The site on this DUF3868 domain-containing protein from Terrimonas sp. poses a problem of mixed chemistry. Acidic and basic side chains lie among aromatic rings and other nonpolar groups, spread over strands, loops and a bit of helix. A binder has to cover the greasy parts without stranding polar groups that would otherwise be satisfied by water.

The target sequence: MKILITYLVTLTIFTLSCFGQKSINLIMSIDNQIAVGSLSNIEITLINHDDIKESIEVSYYPGNLSISDSGYKKLLSADIKYMLLTFNYFENCKSGQKKYNYEIEVKKSWLENHFTVLNIYNTNKRQYKNVYMPLPSKNYTYEVIYPGGSVRRVTKKMLSNDCN

The starting binder, a nanobody of 122 residues: EVQLQASGGGLVQAGGSLRLSCAASGSTFDPLAMAWYRQSPGKERELVAKSERYSKDYADSVKGRFTISNDAAKNTVDLQMNSLKPEDTAVYYCNAVVVNIGRSREVPVEVWGQGTQVTVSS

Here is the predicted structure of the unmutated complex.
Amino acid sequence: MKILITYLVTLTIFTLSCFGQKSINLIMSIDNQIAVGSLSNIEITLINHDDIKESIEVSYYPGNLSISDSGYKKLLSADIKYMLLTFNYFENCKSGQKKYNYEIEVKKSWLENHFTVLNIYNTNKRQYKNVYMPLPSKNYTYEVIYPGGSVRRVTKKMLSNDCN
Amino acid sequence: EVQLQASGGGLVQAGGSLRLSCAASGSTFDPLAMAWYRQSPGKERELVAKSERYSKDYADSVKGRFTISNDAAKNTVDLQMNSLKPEDTAVYYCNAVVVNIGRSREVPVEVWGQGTQVTVSS
Repeated sequence: MKILITYLVTLTIFTLSCFGQKSINLIMSIDNQIAVGSLSNIEITLINHDDIKESIEVSYYPGNLSISDSGYKKLLSADIKYMLLTFNYFENCKSGQKKYNYEIEVKKSWLENHFTVLNIYNTNKRQYKNVYMPLPSKNYTYEVIYPGGSVRRVTKKMLSNDCN
Repeated sequence: EVQLQASGGGLVQAGGSLRLSCAASGSTFDPLAMAWYRQSPGKERELVAKSERYSKDYADSVKGRFTISNDAAKNTVDLQMNSLKPEDTAVYYCNAVVVNIGRSREVPVEVWGQGTQVTVSS
């Protein structure tokens, strides 16, 4: 009984040690593969109205982008003009390992979504080269998928024609 | 849907100046990038000037003579062209990369304006 209580207390302490961080439901894919590993230096770079940059280190695994409470407060500052998600990605190829630097402008609304899916495509690859237009001065592009529904006031039309 | 209209072209003598303007219409306009391209007869379209969130870039042939600027109040991006040369004669096109916002999806897309003719006489 004391050993079981010790394990329960230990497990509770581990869960409490994650307390005080903001978790954002973000799923990233790169070239149609879920980005599980091969990422490093994952940061949110803030650019203020004087074009001064500040980088906030974040941690990531699929479905979770974690930022400290102090870092999150900086994101909410009115002086922030742009927010960029920046990171390195490493791809293992027959010719060796390739390193990519990604920089994606993010919106505050993405941070508040119930979920956000960020799909990134390398436009130098044959399967994407004639399908996607690259971002300015980049060799990649993206798409973002998020909850499509909005909370709307119920209208007479919705009440008369809702098939759900 | 964003539409771009370029204006300000015309005939000018060498050494003169023109100011091109690219006006956006439609919904809220907050582009990732805006640019000016030009195309002379028998040549491919070339980048002249580009303005991104925190950088500007110019073709070597126009550096020091052309200046790209944004006017957020007018929803325009302008190209000030000084010390014009006959080699600058071309149709000038404005371009923007905007985020197309759908119900459940966002995608960056490219939008082009109609061309405006600039003719520089010697």

Numbering is sequential along each chain and follows no antibody scheme. The nanobody's binding loops are CDR1, CDR2 and CDR3, and each step changes the best binder so far, called the baseline. Every structure here, and every verdict on whether a change helps, hurts or preserves binding, is computed rather than measured.

## Step 1: Positions 97, 103 and 107

Tighter or looser binding after Val97Leu + Arg103Ser + Val107Lys? Far looser, by prediction, so the starting design stays.

In the binder's CDR3, Val97 rests against target Pro136, while Arg103 and Val107 only graze the surface. The variant cannot be placed reliably. A longer leucine might crowd the proline, but any of the changes could be responsible.

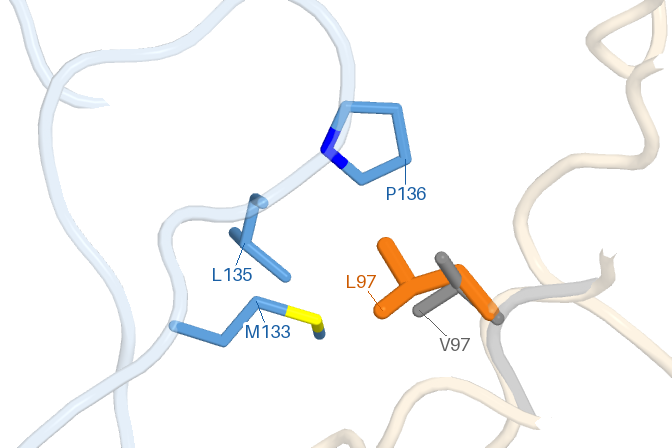
Val97Leu, overlaid on the earlier pose near target Met133, Leu135 and Pro136, with the old side chain gray, the new one orange and target residues blue. Dashes in these pictures mark polar contacts in a single prediction; some don't hold up in repeat predictions, and the text doesn't count them.

## Step 2: Positions 32 and 110

How would Leu32Val + Glu110Asp change the interaction? It is predicted to weaken it, and the baseline stands.

Binder Leu32, in CDR1, lies against target Glu105, and binder Glu110, in CDR3, against target Met133. Both replacements keep the chemistry but shorten the side chain. Lost reach is a plausible cause, though there is no dependable pose to check.

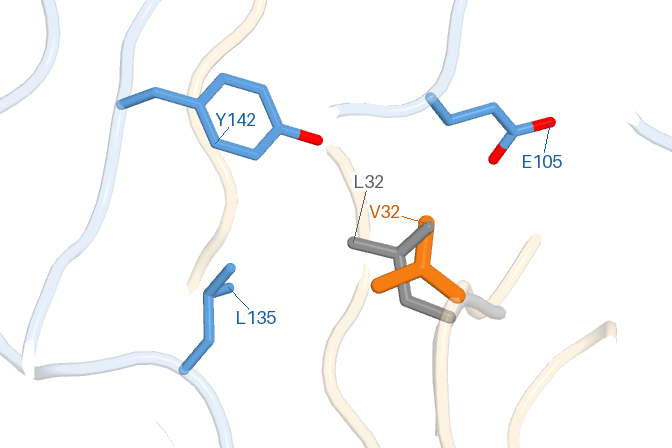
Leu32Val beside target Glu105, Leu135 and Tyr142.

## Step 3: Positions 32 and 53

Does binding survive Leu32Ile + Arg53Tyr intact? No, predicted binding weakens, and both changes are dropped.

Binder Arg53, in CDR2, leans on target Tyr82 and forms a salt bridge with target Glu105. Tyrosine cannot supply that charge, and isoleucine reshapes another contact with the same glutamate. Either could matter, and the variant's placement is uncertain.

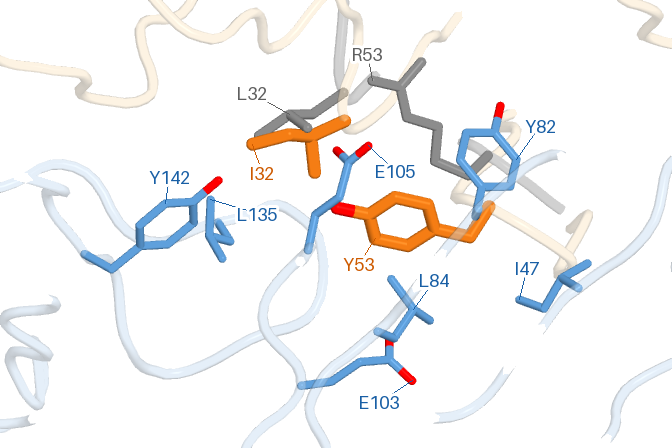
Arg53Tyr and Leu32Ile with target Tyr82, Glu103 and Glu105.

## Step 4: Positions 104 and 105

Is Ser104Phe + Arg105Phe at least as good as the baseline? Yes, it surpasses it in predicted binding and becomes the new baseline.

In CDR3, Phe104 keeps serine's backbone hydrogen bond to target Tyr146 and lays its ring against target Gly148 and Gly149. Binder position 105 trades a salt bridge with target Glu143 for contact with target Val151. Next door, binder Glu106 loses its salt bridge to target Lys107 but settles against target Val144. The added nonpolar contact seems to outweigh the lost charge pairs, though neither ring can be credited alone.

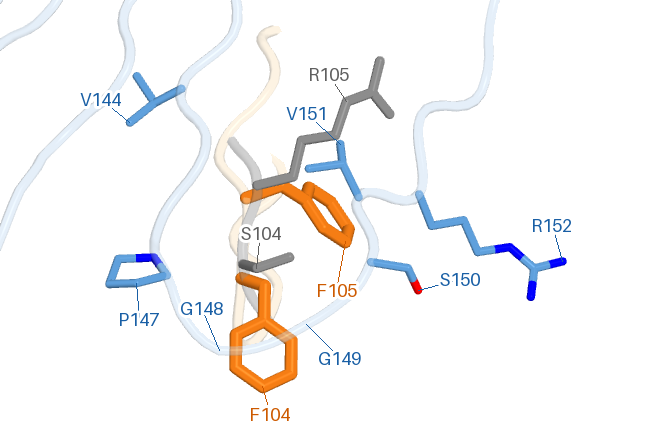
Ser104Phe and Arg105Phe with target Gly148, Gly149 and Val151.

## Step 5: Positions 54, 105 and 109

Would the nanobody bind better or worse after Tyr54Val + Phe105Met + Val109Ala? Far worse, the prediction says, so none is kept.

In CDR2, Val54 still touches target Ile47 and Leu84, but tyrosine's hydrogen bond to target Glu103 gives way to a backbone one with target Lys53. Binder Met105 meets target Glu143 instead of Val151, and Ala109 gives up a faint contact with target Met133. Binder Glu52 also loses hold of target Pro136 and Ser137, suggesting that the disturbance spreads beyond the changed residues.

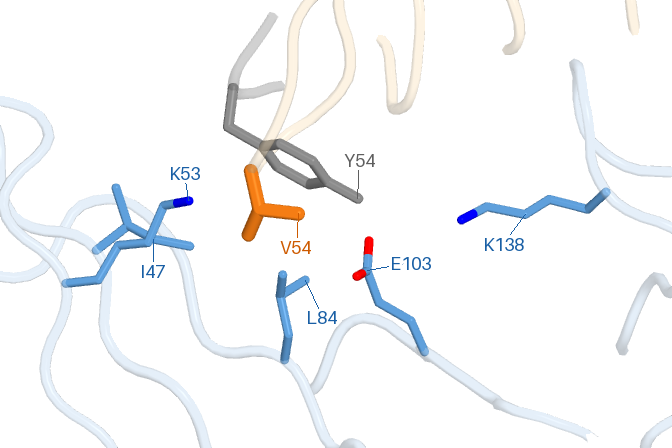
Tyr54Val among target Ile47, Lys53, Leu84 and Glu103.

## Step 6: Positions 103 and 105

If Arg103Met + Phe105Glu were made, would binding suffer? Yes, it is expected to suffer badly, and the baseline stays.

Binder Arg103 only brushes target Tyr146, whereas Phe105 covers target Val151. No trustworthy pose emerges, but a glutamate at binder position 105 would bring negative charge to a nonpolar contact near target Glu143, making it the likelier culprit.

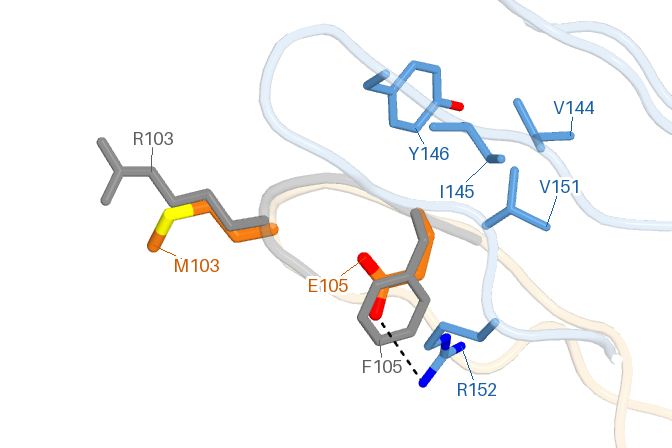
Phe105Glu and Arg103Met near target Ile145, Tyr146 and Val151.

## Step 7: Positions 53 and 108

Tighter or looser after Arg53Ile + Pro108Val? Much looser, as modelled, and the pair is discarded.

Isoleucine removes binder Arg53's possible repulsion with target Lys107, but also its salt bridge to target Glu105. In CDR3, Pro108 nestles against target Leu135 and Tyr142, and valine lacks its backbone-restraining ring. The variant has no reliable placement, perhaps because two footholds go at once.

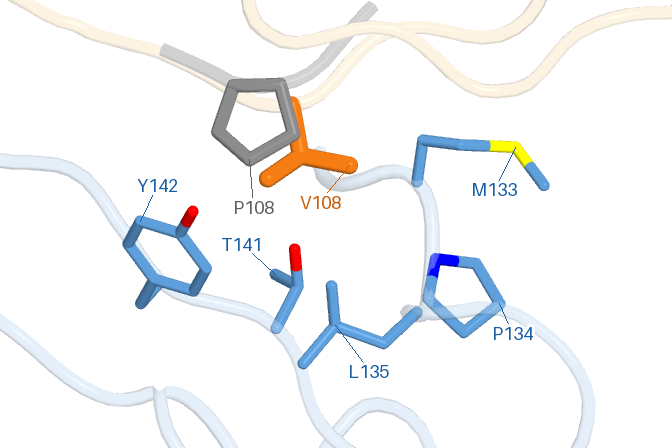
Pro108Val beside target Leu135, Thr141 and Tyr142.

## Step 8: Positions 53 and 105

How would Arg53Tyr + Phe105Arg affect the interaction? It would weaken it greatly, by computation, so the baseline holds.

Binder position 53 again loses the charge that pairs with target Glu105, and the ring against target Val151 goes too. The new contacts are uncertain. Since the starting design had a defined interface with Arg105, that reversion alone seems an incomplete explanation.

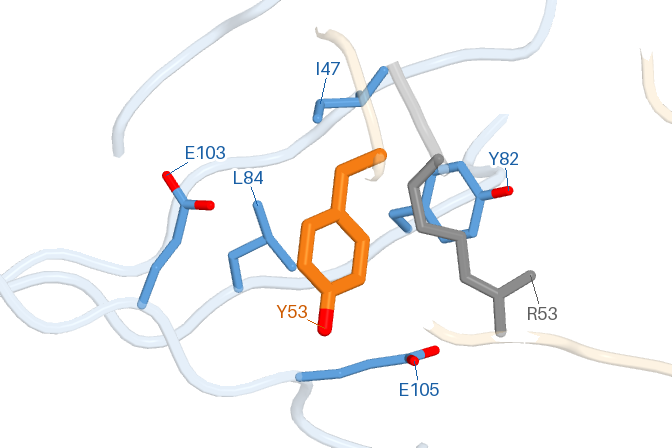
Arg53Tyr with target Tyr82, Leu84, Glu103 and Glu105.

## Step 9: Positions 50 and 108

Does binding come through Lys50Tyr + Pro108Ser intact? No, it is predicted to weaken sharply, and neither change is kept.

Binder Lys50, in CDR2, donates a hydrogen bond to target Ser137, which a stiff, bulky tyrosine may not reproduce. Small, polar serine offers target Leu135 and Tyr142 less nonpolar surface than proline does. Without a credible pose, both explanations remain inferences.

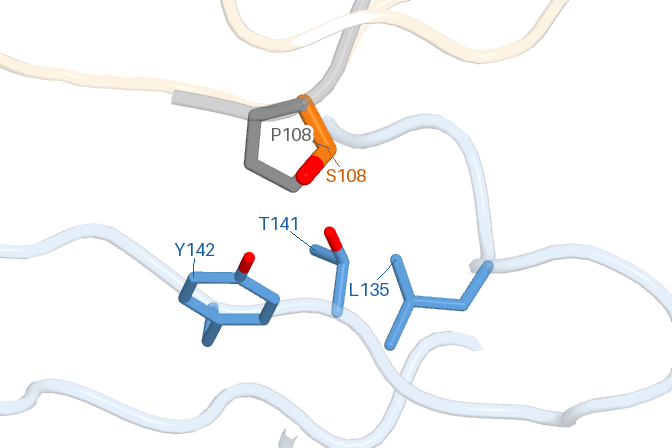
Pro108Ser, overlaid on the earlier pose, with target Leu135, Thr141 and Tyr142.

## Step 10: Positions 50 and 54

The bar is the baseline, so does Lys50Arg + Tyr54Arg clear it? Yes, its predicted binding is better, and both changes carry forward.

Binder Arg50 preserves the positive charge and the hydrogen bond to target Ser137. Arg54 leaves tyrosine's partners, target Ile47, Leu84 and Glu103, to lie against target Tyr82. Arginine's flat tip suits an aromatic neighbor, but this one also approaches the like-charged target Lys53, so the contacts do not fully explain the gain.

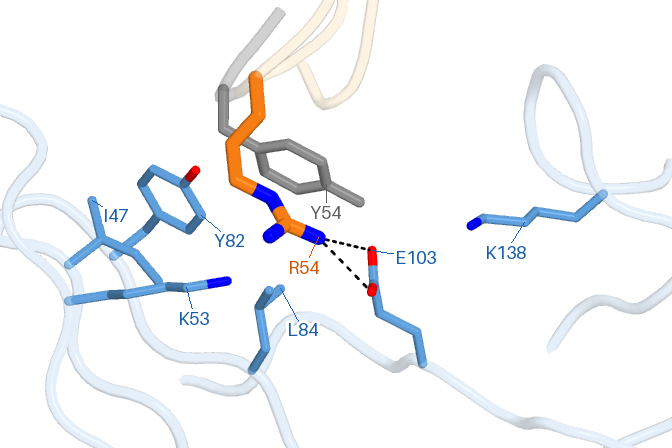
Tyr54Arg among target Ile47, Lys53, Tyr82 and Glu103.

## Step 11: Positions 104 and 107

Better or worse binding after Phe104Gly + Val107Ser? Neither, it is expected to be similar, and the baseline is unchanged.

Binder Gly104 loses the ring contacts with target Gly148 and Gly149 but keeps the backbone bond to target Tyr146. Ser107 still touches target Glu143, though no longer Val151. Meanwhile binder Gly102 and Arg103 gain backbone hydrogen bonds to target Tyr146 and Ser150, respectively, and Phe105 reaches target Glu143. These gains may offset the lost bulk.

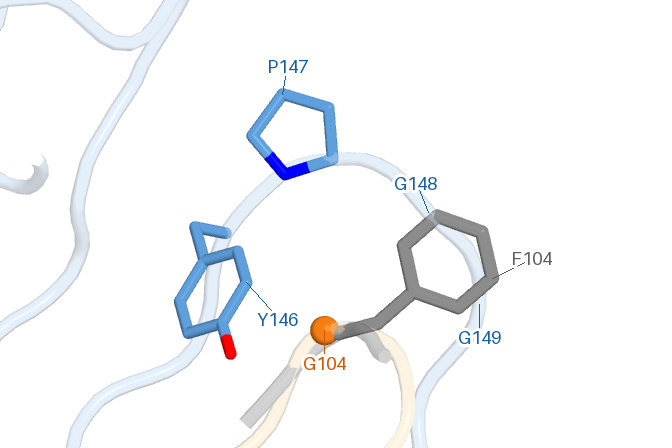
Phe104Gly beside target Tyr146, Pro147, Gly148 and Gly149.

## Step 12: Positions 101, 104 and 107

Would binding suffer with Ile101Pro + Phe104Gly + Val107Ser? No, it is predicted to improve, and this becomes the baseline.

Only Ile101Pro separates this variant from the previous one, so the proline makes the difference in this setting. Yet it has no lasting target contact, and the isoleucine merely skimmed target Lys107. It may instead shape CDR3: binder Val99 now meets target Trp110, and the added contacts of Gly102 and Phe105 recur. Binder Gly104 and Ser107 behave as before, while Arg54 stops lying against target Tyr82.

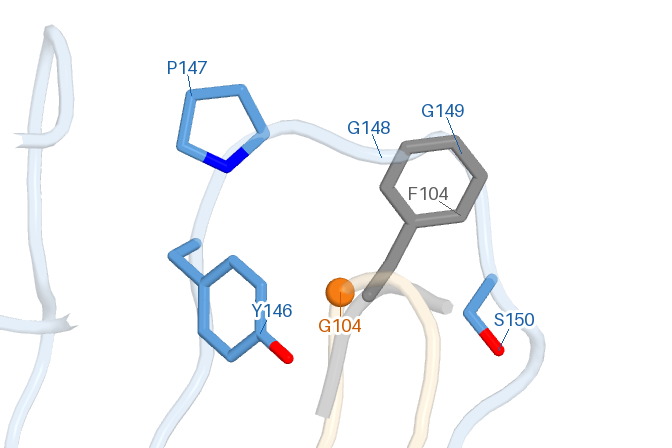
Phe104Gly with target Tyr146, Gly148, Gly149 and Ser150.

## Step 13: Positions 28 and 56

Tighter or looser binding with Thr28Asp + Lys56Thr? Neither, really, according to the prediction, so the baseline remains.

These binder positions, in CDR1 and CDR2, make no persistent contact with the target before or after. That is probably why their charges can change with so little effect.

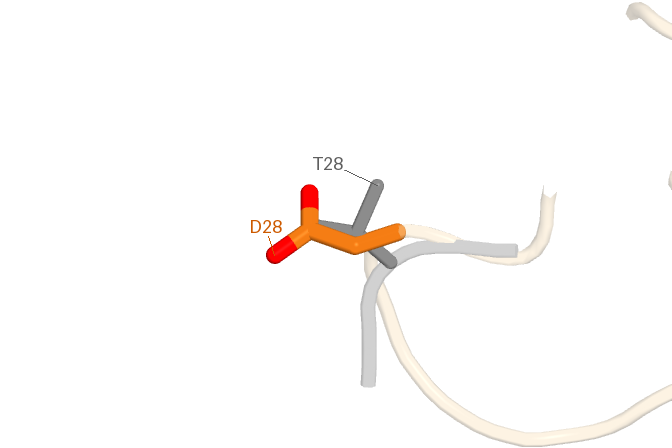
Thr28Asp, with no target residue close enough to draw.

## Step 14: Positions 30 and 50

What would Asp30Tyr + Arg50Lys do to the interaction? It would weaken it severely, as computed, and both changes are set aside.

Binder Asp30, in CDR1, sits near the like-charged target Glu105, and Arg50 now rests on target Pro136. The variant finds no convincing placement. Lysine served at position 50 in earlier designs, which casts suspicion on tyrosine's bulk, but arginine may have become important too.

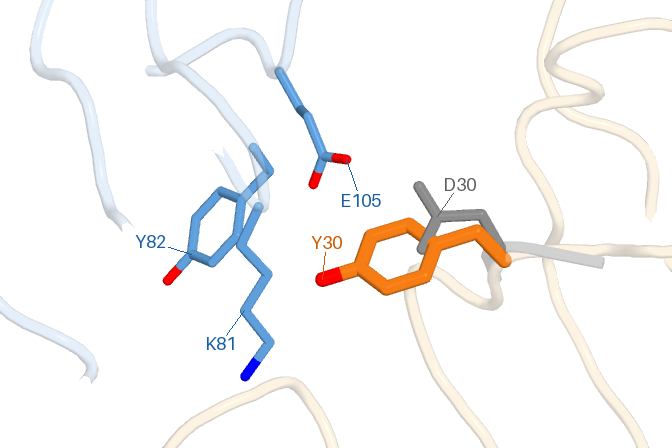
Asp30Tyr, overlaid on the earlier pose, near target Lys81, Tyr82 and Glu105.

## Step 15: Positions 32 and 53 again

Does binding survive Leu32Ile + Arg53Glu? No, modelled binding falls steeply, and the baseline stays.

The nanobody adopts a different pose. Binder Ile32 leaves target Glu105 and only grazes target Arg152. Binder Glu53 forms salt bridges with target Lys107 and Arg153 and touches Leu135 and Tyr142, but loses target Tyr82 and faces Glu105 with a like charge. The charge reversal may drive the shift, and the new salt bridges apparently do not compensate.

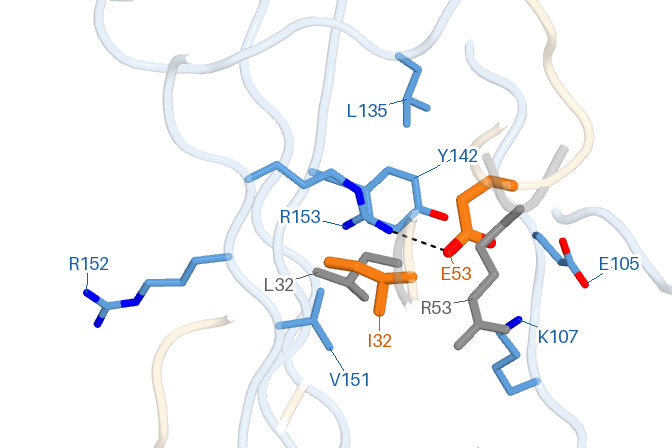
Arg53Glu and Leu32Ile, with the old binder overlaid on the variant's pose, near target Glu105, Lys107, Arg152 and Arg153.

## Step 16: Positions 52 and 107

Does Glu52Asn + Ser107Val at least match the baseline? No, its predicted binding falls short, and it is not adopted.

Binder Glu52, in CDR2, lies against target Pro136 and hydrogen bonds to target Ser137, whereas the shorter, neutral asparagine hardly reaches that serine. Binder position 107 contacts target Glu143 either way. This points toward position 52, although the changes were not separated.

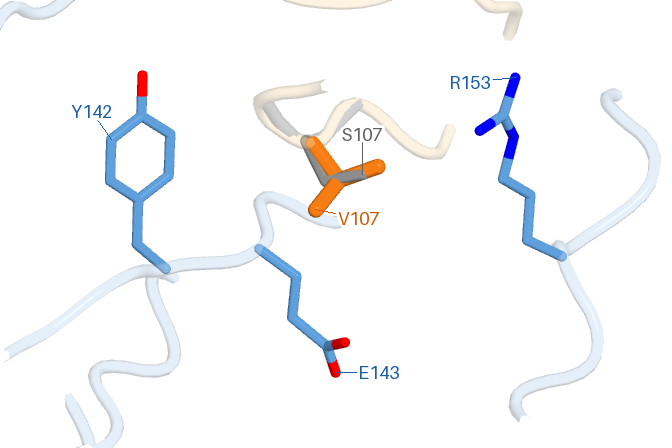
Ser107Val beside target Tyr142, Glu143 and Arg153.

## The resulting design

The best design comes from step 12 and is predicted to bind far better than the start, with a confidently modelled interface. It carries Lys50Arg + Tyr54Arg + Ile101Pro + Ser104Gly + Arg105Phe + Val107Ser.

Its sequence: EVQLQASGGGLVQAGGSLRLSCAASGSTFDPLAMAWYRQSPGKERELVARSERRSKDYADSVKGRFTISNDAAKNTVDLQMNSLKPEDTAVYYCNAVVVNPGRGFESPVEVWGQGTQVTVSS

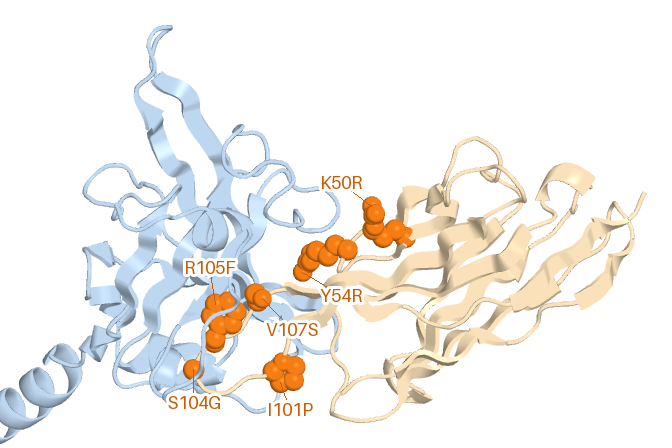
The whole final complex, with the target pale blue, the binder pale orange and side chains that differ from the start as orange spheres.

## What this target wants

The predictions favor a CDR3 that pairs its backbone with the target's, joining binder positions 103, 104 and 106 to target Ser150, Tyr146 and Val144. Position 104 makes its bond as serine, phenylalanine or glycine, and proline at 101 helps alongside Gly104 and Ser107, probably by shaping the loop. The favored side chains are phenylalanine at 105, finally against target Glu143, Ile145, Arg152 and Arg153, and proline at 108 against target Leu135 and Tyr142. Binder Glu106, never varied, links target Lys107, Trp110 and Tyr146.

In CDR2, they favor arginine at 53 for target Tyr82 and Glu105, glutamate at 52 for target Pro136 and Ser137, and arginines at 50 and 54 as a pair. Binder Ala33 and Val97 add small nonpolar contacts around that same target proline.

The predictions argue against removing the positive charge at binder position 53, replacing Phe105 or Pro108, shortening Leu32, Glu52 or Glu110, and adding bulk at 30 or 97. Each warning comes from combined changes, so the best supported are those that recur, at binder positions 53, 105 and 108.